Design review: a 63-residue minibinder against the PsbP C-terminal domain-containing protein from Paenibacillus

The most distinctive residue of this site is a tyrosine on a target helix. It sits where a greasy helical surface meets a strand face lined with threonine, serine and glutamine, so a binder has to satisfy both. The target is the PsbP C-terminal domain-containing protein from Paenibacillus. All structures and binding outcomes here were computed, none measured, so whether any design really binds is unknown.

Target sequence: MKKSIVLILSLCLLLTACGSKEKDKEKTAEESKTTVTQEAPKETTKETPKETSKDDASKDAAKPSDDLKTKKAEAEGFSFEYPESWQAYDLSELNQPMIKAAYADPAPKVAFADNVNVTSAPGNSGVTAKAIADLTVTQYESGALGDAMKDFKKISYDDKDKNSGVLIGEYTQGQSGIKVVLTQYIITGSPNMYTLSISYTKESYDNGGKEMAQKMLDSFTVNKK

Starting binder sequence: VRLRLRIDPDELTPAQRRFYFLFGPYPLLEAKLAGAVDGMTDDDIAAAIAALRAEAEEERRRR

Here is the predicted structure of the unmutated complex.
């Protein structure tokens, strides 16, 4: 019980308390972050090319829609597009079989990674997407997720049809104070229900993430198998 | 029907906690919801929502 919570805190404290050991770990983590940082310098180098002769400044100011490059995720039962720069997260150690796919920013600037995941479960043909969304919001508002999701506020719910809809909300991550915009495309029915969940920090959401989230939503396709 | 769901931190492994704190905790709720709503109808869900709201209101009054 408390040991599990203390284990998380001890893991964080071990990382911090192992300052001398974490010099090596920070070095290892810096190597991983350095690898991503090296890609960031490549972005800077790419931005420096003579072909970026100023036109980019005015485009970037308005809406960087040219930054909506995506890759396609194909899985058994569904497909969707996700940001080209995101990487597949290895789910094998999570032992959470309902999580079918996860892709995330590999180099987050804060203690939250912008991400998309797909969950699925056995469906219920008698249940609408609106009903599931309403129950989900009520659970979020009642504190079902504790400190991990504080101050949840529903922004909108938009019916696609009886069995699909899009829920958008905002919450604060209690450990960090980071505000997150959560977009969930809920598909009910049989044999499986699916949820595509897109999370951006509020800062990322307001700086291109909203438009990318819409592209991901529009690409989500549920197959029969 | 009363569907007051809570994530128990003691049920999570360290890898799960790291994932959910970095990427968001809501897949845990979705897993629990799918099991909990099995065999329910929209009317059953509306009743569960009403029960959750009544519990929240009573808790507010006791504080």
């Amino acid at each position: 019980m408390k040991k599990s919570i203390v284990l998380i805190l001890s893991l964080c404290l071990l990382l911090t308390a192992c300052g001398s050991k974490e010099k090596d770990k920070e070095k290892t983590a810096e190597e991983s972050k350095t690898t991503v940082t090296q890609e960031a310098p490549k972005e800077t180098t790419k931005e420096t090319p003579k072909e970026t002769s100023k036109d980019d400044a005015s485009k970037d100011a308005a809406k960087p829609s040219d930054d909506l490059k995506t890759k396609k995720a194909e899985a058994e039962g569904f497909s969707f597009e996700y940001p080209e720069s995101w990487q597949a997260y290895d789910l094998s150690e999570l032992n959470q079989p309902m999580i079918k796919a996860a892709y995330a920013d590999p180099a987050p600037k804060v203690a939250f990674a912008d991400n998309v995941n797909v969950t699925s479960a056995p469906g219920n043909s008698g249940v609408t997407a609106k009903a599931i969304a309403d129950l989900t919001v009520t659970q979020y508002e009642s504190g079902a997720l504790g400190d991990a999701m504080k101050d949840f506020k529903k922004i909108s719910y938009d019916d696609k049809d009886k069995n699909s809809g899009v829920l958008i909300g905002e919450y604060t991550q209690g450990q960090s104070g980071i505000k997150v915009v959560l977009t969930q495309y809920i598909i009910t029915g049989s044999p499986n229900m699916y949820t595509l969940s897109i999370s951006y920090t509020k800062e990322s959401y307001d700086n291109g993430g909203k438009e990318m989230a819409q592209k991901m939503l529009d690409s989500f396709t549920v197959n029969k198998k | 029907v009363r569907l007051r769901l809570r994530i128990d931190p003691d049920e999570l492994t360290p890898a799960q906690r790291r994932f959910y704190f970095l990427f968001g905790p809501y897949p845990l709720l979705e897993a629990k919801l799918a099991g909990a709503v099995d065999g329910m109808t929209d009317d059953d869900i509306a009743a569960a929502i009403a029960a959750l709201r009544a519990e929240a209101e009573e808790e507010r009054r006791r504080r």

That tyrosine is Y140 of the target. In the starting model, Y26 and L29 of the binder's helix 2 packed against it, while E30 hydrogen-bonded to the target's T119, Q184 and S197. Binder helix 1 placed F19 and F23 on target Y89, the N-terminal loop ran beside Q139 and S142, and helix 3 lay along L135 and T138. This design was the first incumbent.

1. The first variant carried L28Y and A31V, both on binder helix 2. Its predicted binding was level with the incumbent's, so the starting design stayed in place. L28 had packed on target Q96; Y28 kept that contact and added I99. V31 still packed on M98, as A31 had. The extra bulk probably brought little because both residues stayed at largely the same target surface.

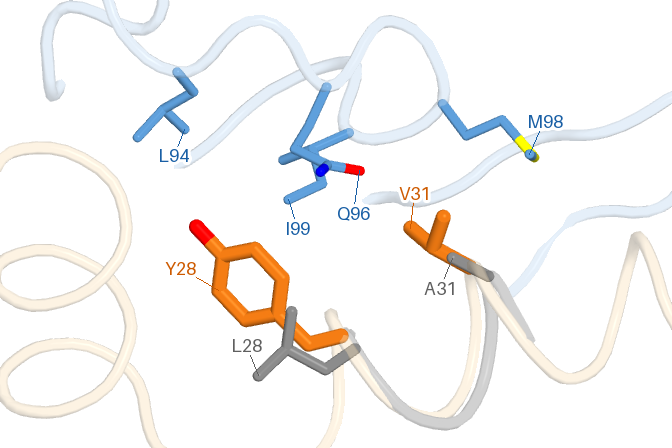
L28Y and A31V near target residues L94, Q96, M98 and I99, with the old side chains in gray, the new ones in orange and the target's residues in blue. Each close-up shows one of several predicted models, with close polar atoms joined by dashes; some don't hold up in repeat predictions, and the text doesn't count them.

2. Two helix 1 mutations came next, A15R and F19I. The variant came out behind in the prediction, and the incumbent was kept. R15 packed on target N95 instead of E93. I19 held on to L94 and picked up Q96 but no longer touched Y89. Losing an aromatic partner for that tyrosine may have contributed, though the two mutations were not separated.

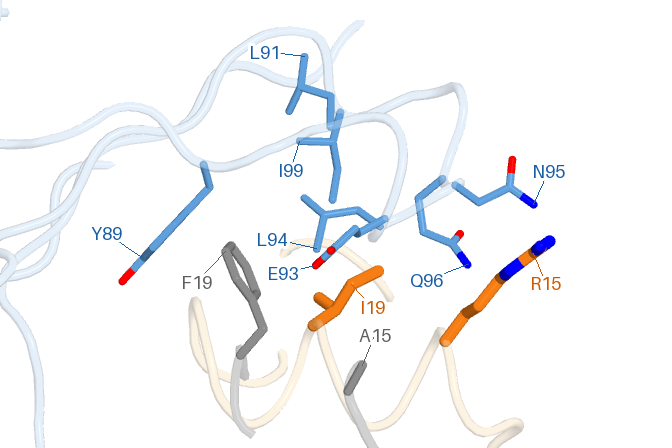
A15R and F19I beside target residues Y89, L91, E93, L94, N95, Q96 and I99.

3. L3F, in the N-terminal loop, was paired with L28V on helix 2. The modelled interface deteriorated, and the starting design remained the incumbent. F3 still packed on target L135, but the backbone hydrogen bonds from positions 3 and 5 to Q139 both disappeared. V28 kept its contact with Q96. The bulkier ring may have disturbed the loop's backbone pairing, although L28V could also have played a part.

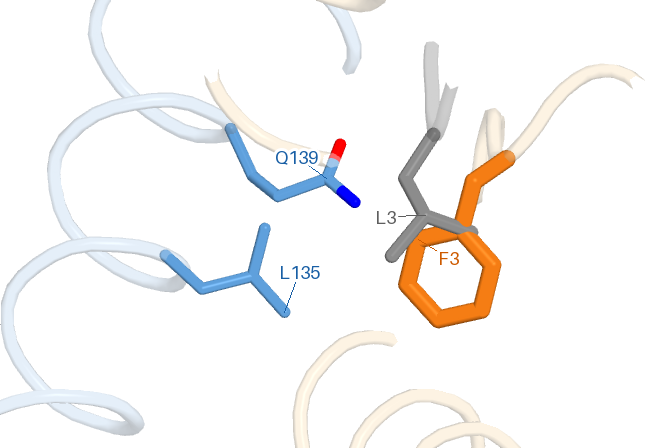
L3F beside target residues L135 and Q139.

4. Y26H was tested alone, on helix 2 where the binder meets target Y140. This variant came out ahead in the prediction and became the incumbent, carrying H26 forward. Y26 had packed on Y140, L182 and S197 and hydrogen-bonded to S199; H26 kept only Y140 and L182. New contacts appeared on helix 1, but much the same ones had accompanied L28Y and A31V without any predicted benefit. The listed contacts therefore do not explain the gain.

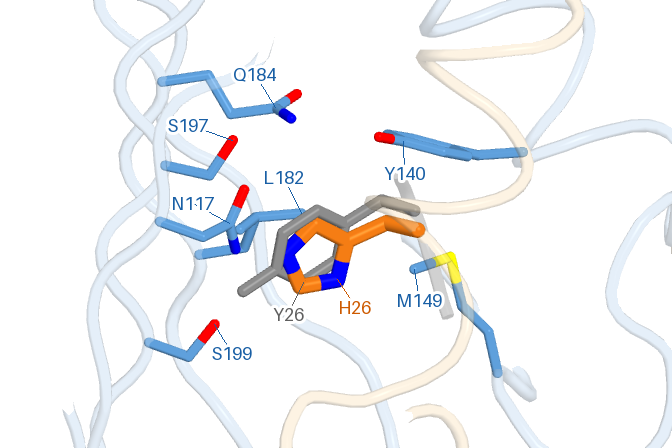
Y26H beside target residues N117, Y140, M149, L182, Q184, S197 and S199.

5. This variant combined F21Y on helix 1 with I49R on helix 3. It was predicted to diminish binding, so the H26 design stayed. F21 had packed on L13, near the target's N-terminus; Y21 had only slight contact with Q173 and Q175. R49 kept I49's neighbours, D134, L135 and T138, and added hydrogen bonds to T138 and to the backbone of D134. Placing a charge against L135 may have outweighed those bonds, but F21Y clouds the reading.

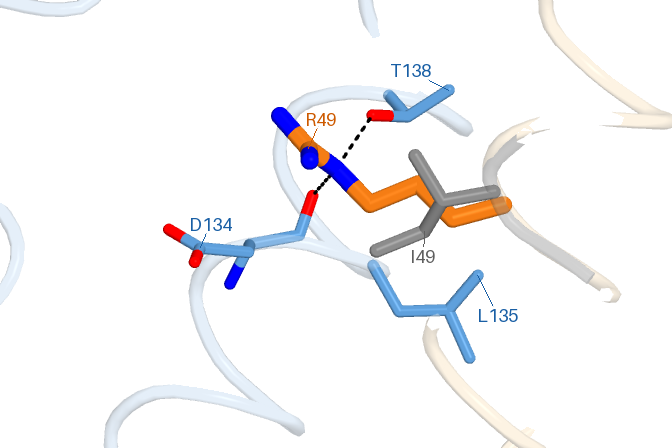
I49R beside target residues D134, L135 and T138.

6. Y20D on helix 1 and G35M on helix 2 were introduced together. The prediction placed the variant behind the incumbent, which was retained. Y20 had packed on target A148, whereas D20 made no lasting contact. M35 turned a slight touch on M98 into real packing. An acidic side chain is a poor substitute for a ring against alanine, which may be why the added methionine did not compensate.

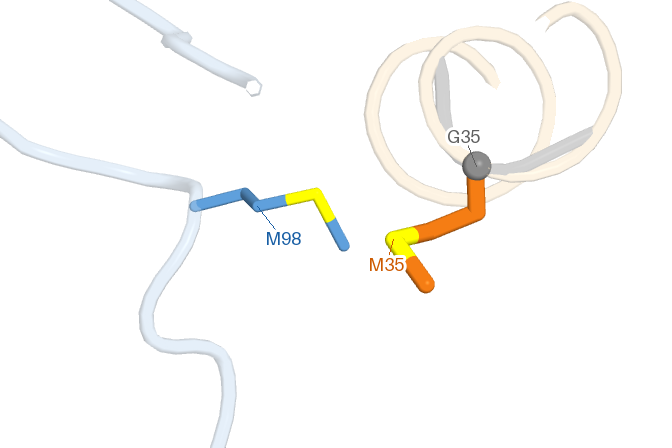
G35M beside target residue M98.

7. Both mutations here, L52I and A56T, lay on helix 3. Together they were predicted to boost binding, and both were carried forward in a new incumbent. I52 packed on target T138 just as L52 had. A56 had made no lasting contact, while T56 lightly touched S142. R4, in the binder's loop, also gained a hydrogen bond to the backbone of S142. A small polar side chain plausibly suits the neighbourhood of a serine, but the share owed to each mutation is unknown.

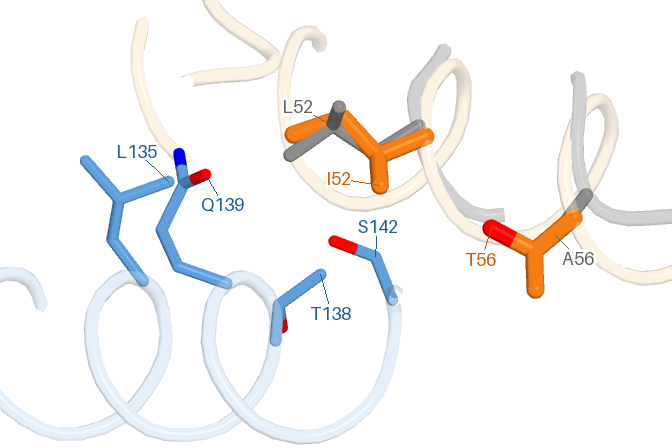
L52I and A56T beside target residues L135, T138, Q139 and S142.

8. Neighbouring helix 2 positions changed in this variant, through E30R and A31I. The modelled interface improved, and the incumbent now included R30 and I31. E30 had hydrogen-bonded to target Y140, Q184 and S197; R30 bonded instead to T136, Q184 and T195 and packed on T195. I31 packed on M98 and I99, where A31 had made only light contact. The larger nonpolar side chain probably covered that greasy patch better, though the pair was never split.

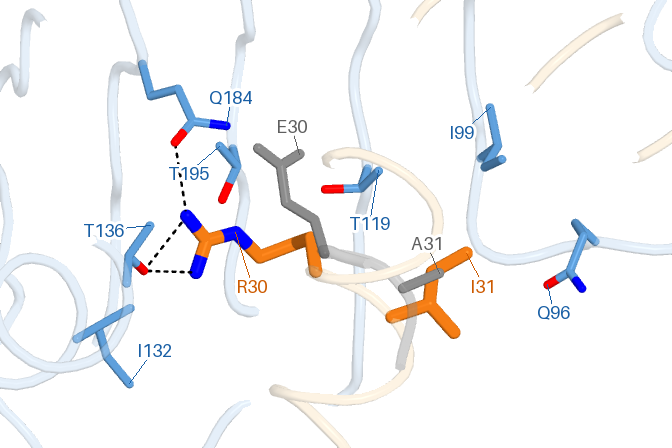
E30R and A31I beside target residues Q96, I99, T119, I132, T136, Q184 and T195.

9. Y20F on helix 1 was joined by R60E near the end of helix 3. This variant fell behind in predicted binding, leaving the incumbent unchanged. F20 still packed on target A148, and position 60 had no lasting contact with the target before or after. P27 lost its packing on N117, but several contacts were gained elsewhere. The contacts do not account for the result.

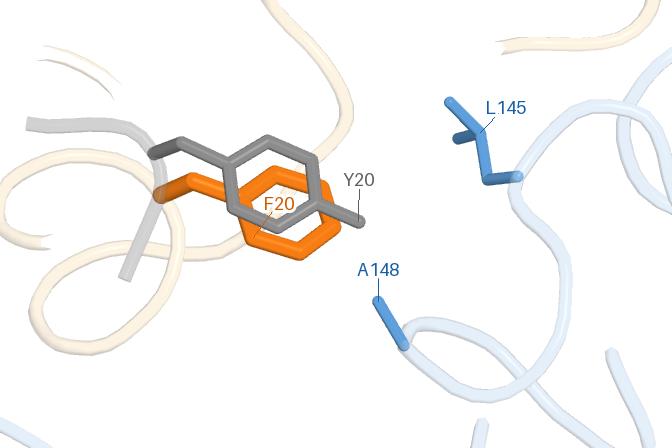
Y20F beside target residues L145 and A148.

10. I31R, on helix 2, was combined with D42M at the start of helix 3. Binding was predicted to weaken, and the incumbent held. R31 kept M98 and hydrogen-bonded to Q96 but lost I99. M42 packed on V127, T128 and A131, yet gave up D42's hydrogen bonds to T128 and its backbone. Methionine cannot replace those polar bonds, a likely cost, although I31R and a shift in the binder's pose confuse the picture.

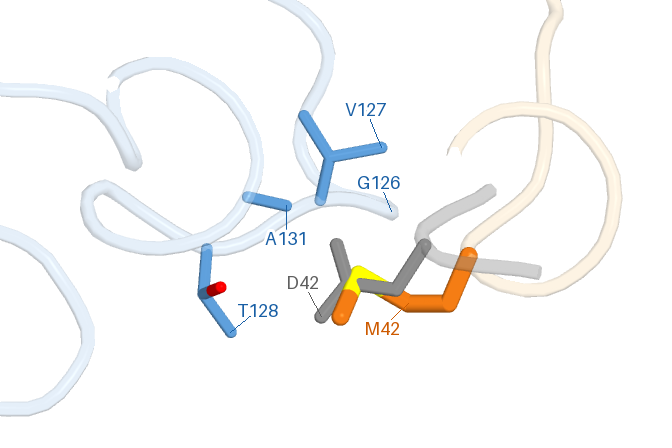
D42M beside target residues G126, V127, T128 and A131.

11. L3N in the loop and L28H on helix 2 were made together. The prediction dropped sharply, and the incumbent stayed. Position 3 lost its backbone hydrogen bond to target Q139 and all lasting contact, and L5 lost its own bond to Q139. H28 only grazed Q96, where L28 had packed. The whole binder shifted. Both changes swapped a nonpolar side chain for a polar one, which may have loosened the fit.

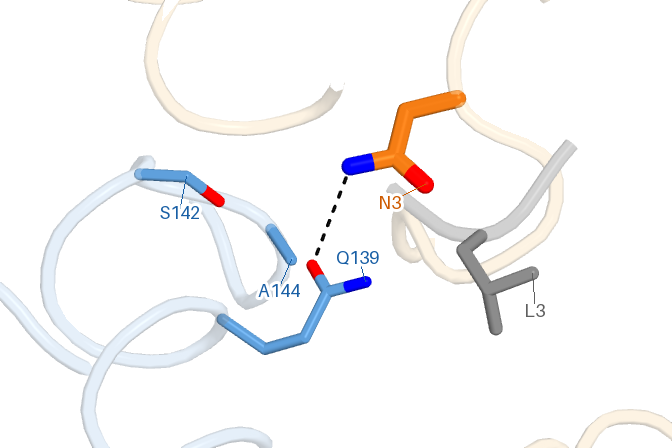
L3N near target residues Q139, S142 and A144, with the old binder laid onto the new pose.

12. F23E, on helix 1, was paired with M40T in the loop before helix 3. The modelled interface deteriorated severely, so the incumbent was kept. F23 had packed on target Y89, A102, Y103, A104 and N115; E23 kept none of these and hydrogen-bonded to N117. T40 gained a hydrogen bond to N124. The binder moved, and the loop's backbone bonds to Q139 were lost. Putting a charge where an aromatic ring had been buried among tyrosines and alanines is the likeliest cause, though not an isolated one.

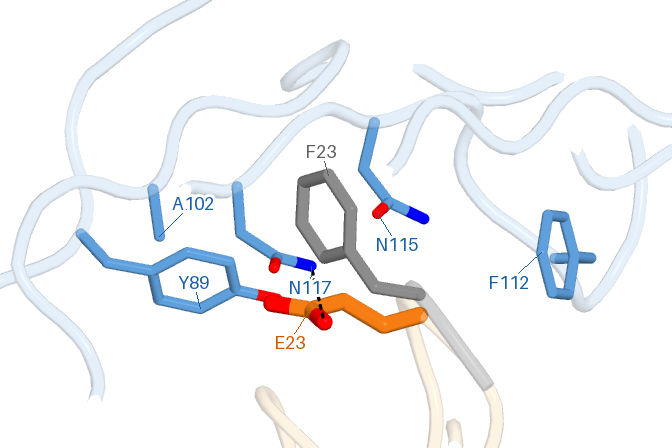
F23E near target residues Y89, A102, F112, N115 and N117, with the old binder laid onto the new pose.

13. I49V, on helix 3, was a single mutation. Predicted binding did not move appreciably, and the incumbent kept I49. V49 packed on the same target residues, D134, L135 and T138. Valine is slightly smaller but equally nonpolar, which fits the flat result.

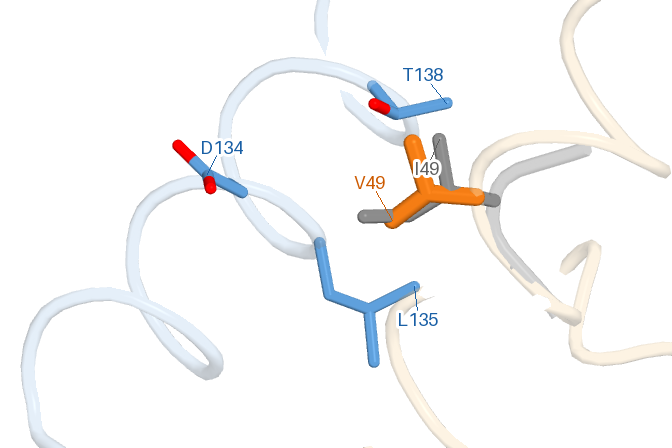
I49V beside target residues D134, L135 and T138.

14. Q16E, on helix 1, was also tested alone. It was a tie in the prediction, and Q16 remained. Q16 had packed on target L94 and hydrogen-bonded to its backbone; E16 kept the packing but bonded to Q96 instead. One polar contact seems to have stood in for another.

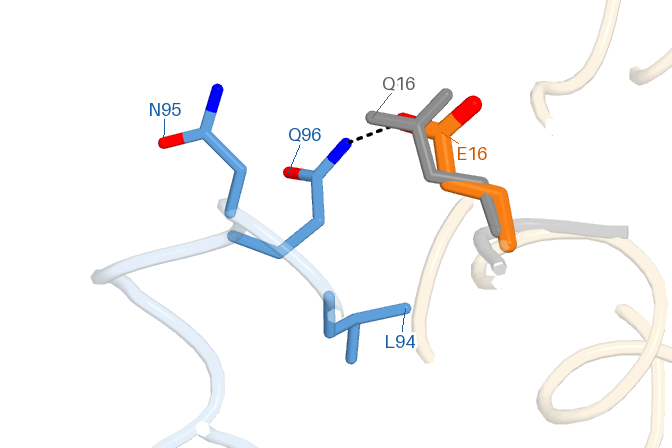
Q16E beside target residues L94, N95 and Q96.

15. This variant placed histidine at two positions, through R4H in the loop and R30H on helix 2. It was predicted to bind far more weakly, and the incumbent was retained. H4 stayed on target S142, bonding to its side chain rather than its backbone. H30 kept Q184 and added Y140, but its hydrogen bonds to T136 and T195 became packing alone. Histidine is shorter than arginine and often uncharged, which may matter, yet the contacts do not explain so large a drop.

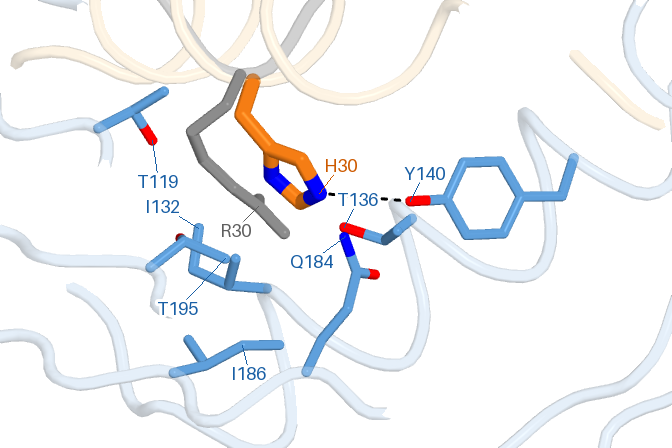
R30H beside target residues T119, I132, T136, Y140, Q184, I186 and T195.

16. F21T on helix 1 and M40N in the loop before helix 3 were combined. The variant came out behind in the prediction and did not displace the incumbent. F21 had only skimmed target Q173 and Q175; T21 formed a backbone hydrogen bond to Q173. N40, like M40, made slight contact, now with G126 and V127. The pose shifted, and Y20 lost A148. Giving up a large aromatic side chain may have cost more than the new bond returned.

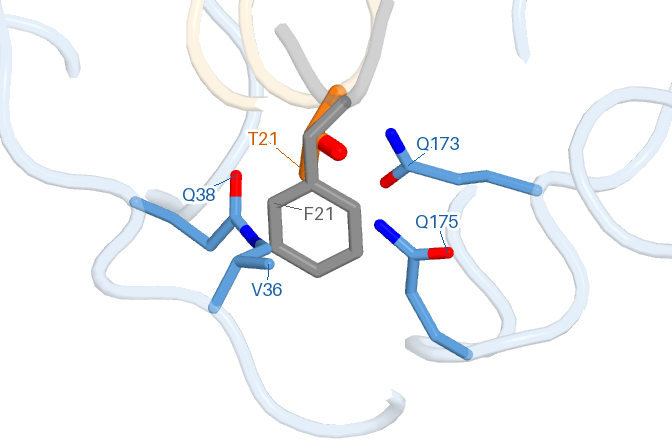
F21T near target residues V36, Q38, Q173 and Q175, with the old binder laid onto the new pose.

The overall best was therefore the design carrying Y26H, E30R, A31I, L52I and A56T, predicted to bind far better than the starting design.

Final binder sequence: VRLRLRIDPDELTPAQRRFYFLFGPHPLLRIKLAGAVDGMTDDDIAAAIAAIRAETEEERRRR

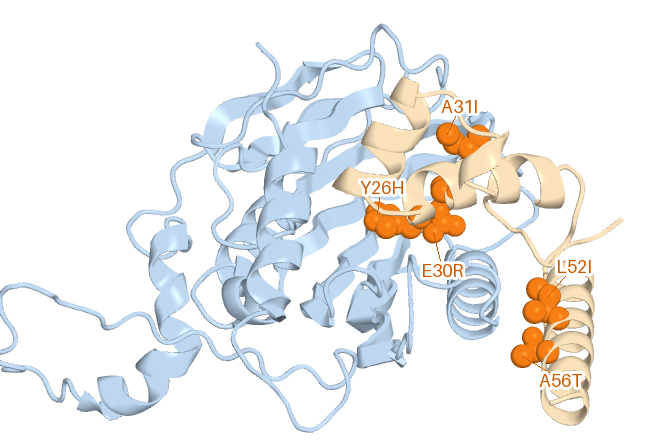
The whole final complex, with the target in pale blue, the binder in pale orange and the side chains that differ from the start as orange spheres.

What this target wants from a binder, as far as the predictions show, is a nonpolar and aromatic core with polar groups placed at its edges. On helix 1, they favored phenylalanine at positions 19 and 23, against target Y89 and its neighbours, and an aromatic residue at 21. Tyrosine was favored at 20, though even Y20F lost ground alongside R60E. Position 16 tolerated either glutamine or glutamate.

On helix 2, histidine at 26, facing Y140 and L182, had the clearest support because it was tested alone. Arginine at 30, near T136, Q184 and T195, and isoleucine at 31, on M98 and I99, were favored as a pair. Leucine at 28 was a sound default, with tyrosine apparently tolerated.

In the loop, leucine at 3 accompanied the backbone bonds to Q139, and arginine at 4 suited S142. On helix 3, position 49 called for a nonpolar side chain, either isoleucine or valine, and aspartate at 42 suited T128. Isoleucine at 52 and threonine at 56 were favored together.

The predictions advised against charge at 23 or 49, polar residues at 3, and trading away D42's hydrogen bonds for grease. Most of these warnings come from paired mutations, so they deserve single-mutation tests before anyone leans on them.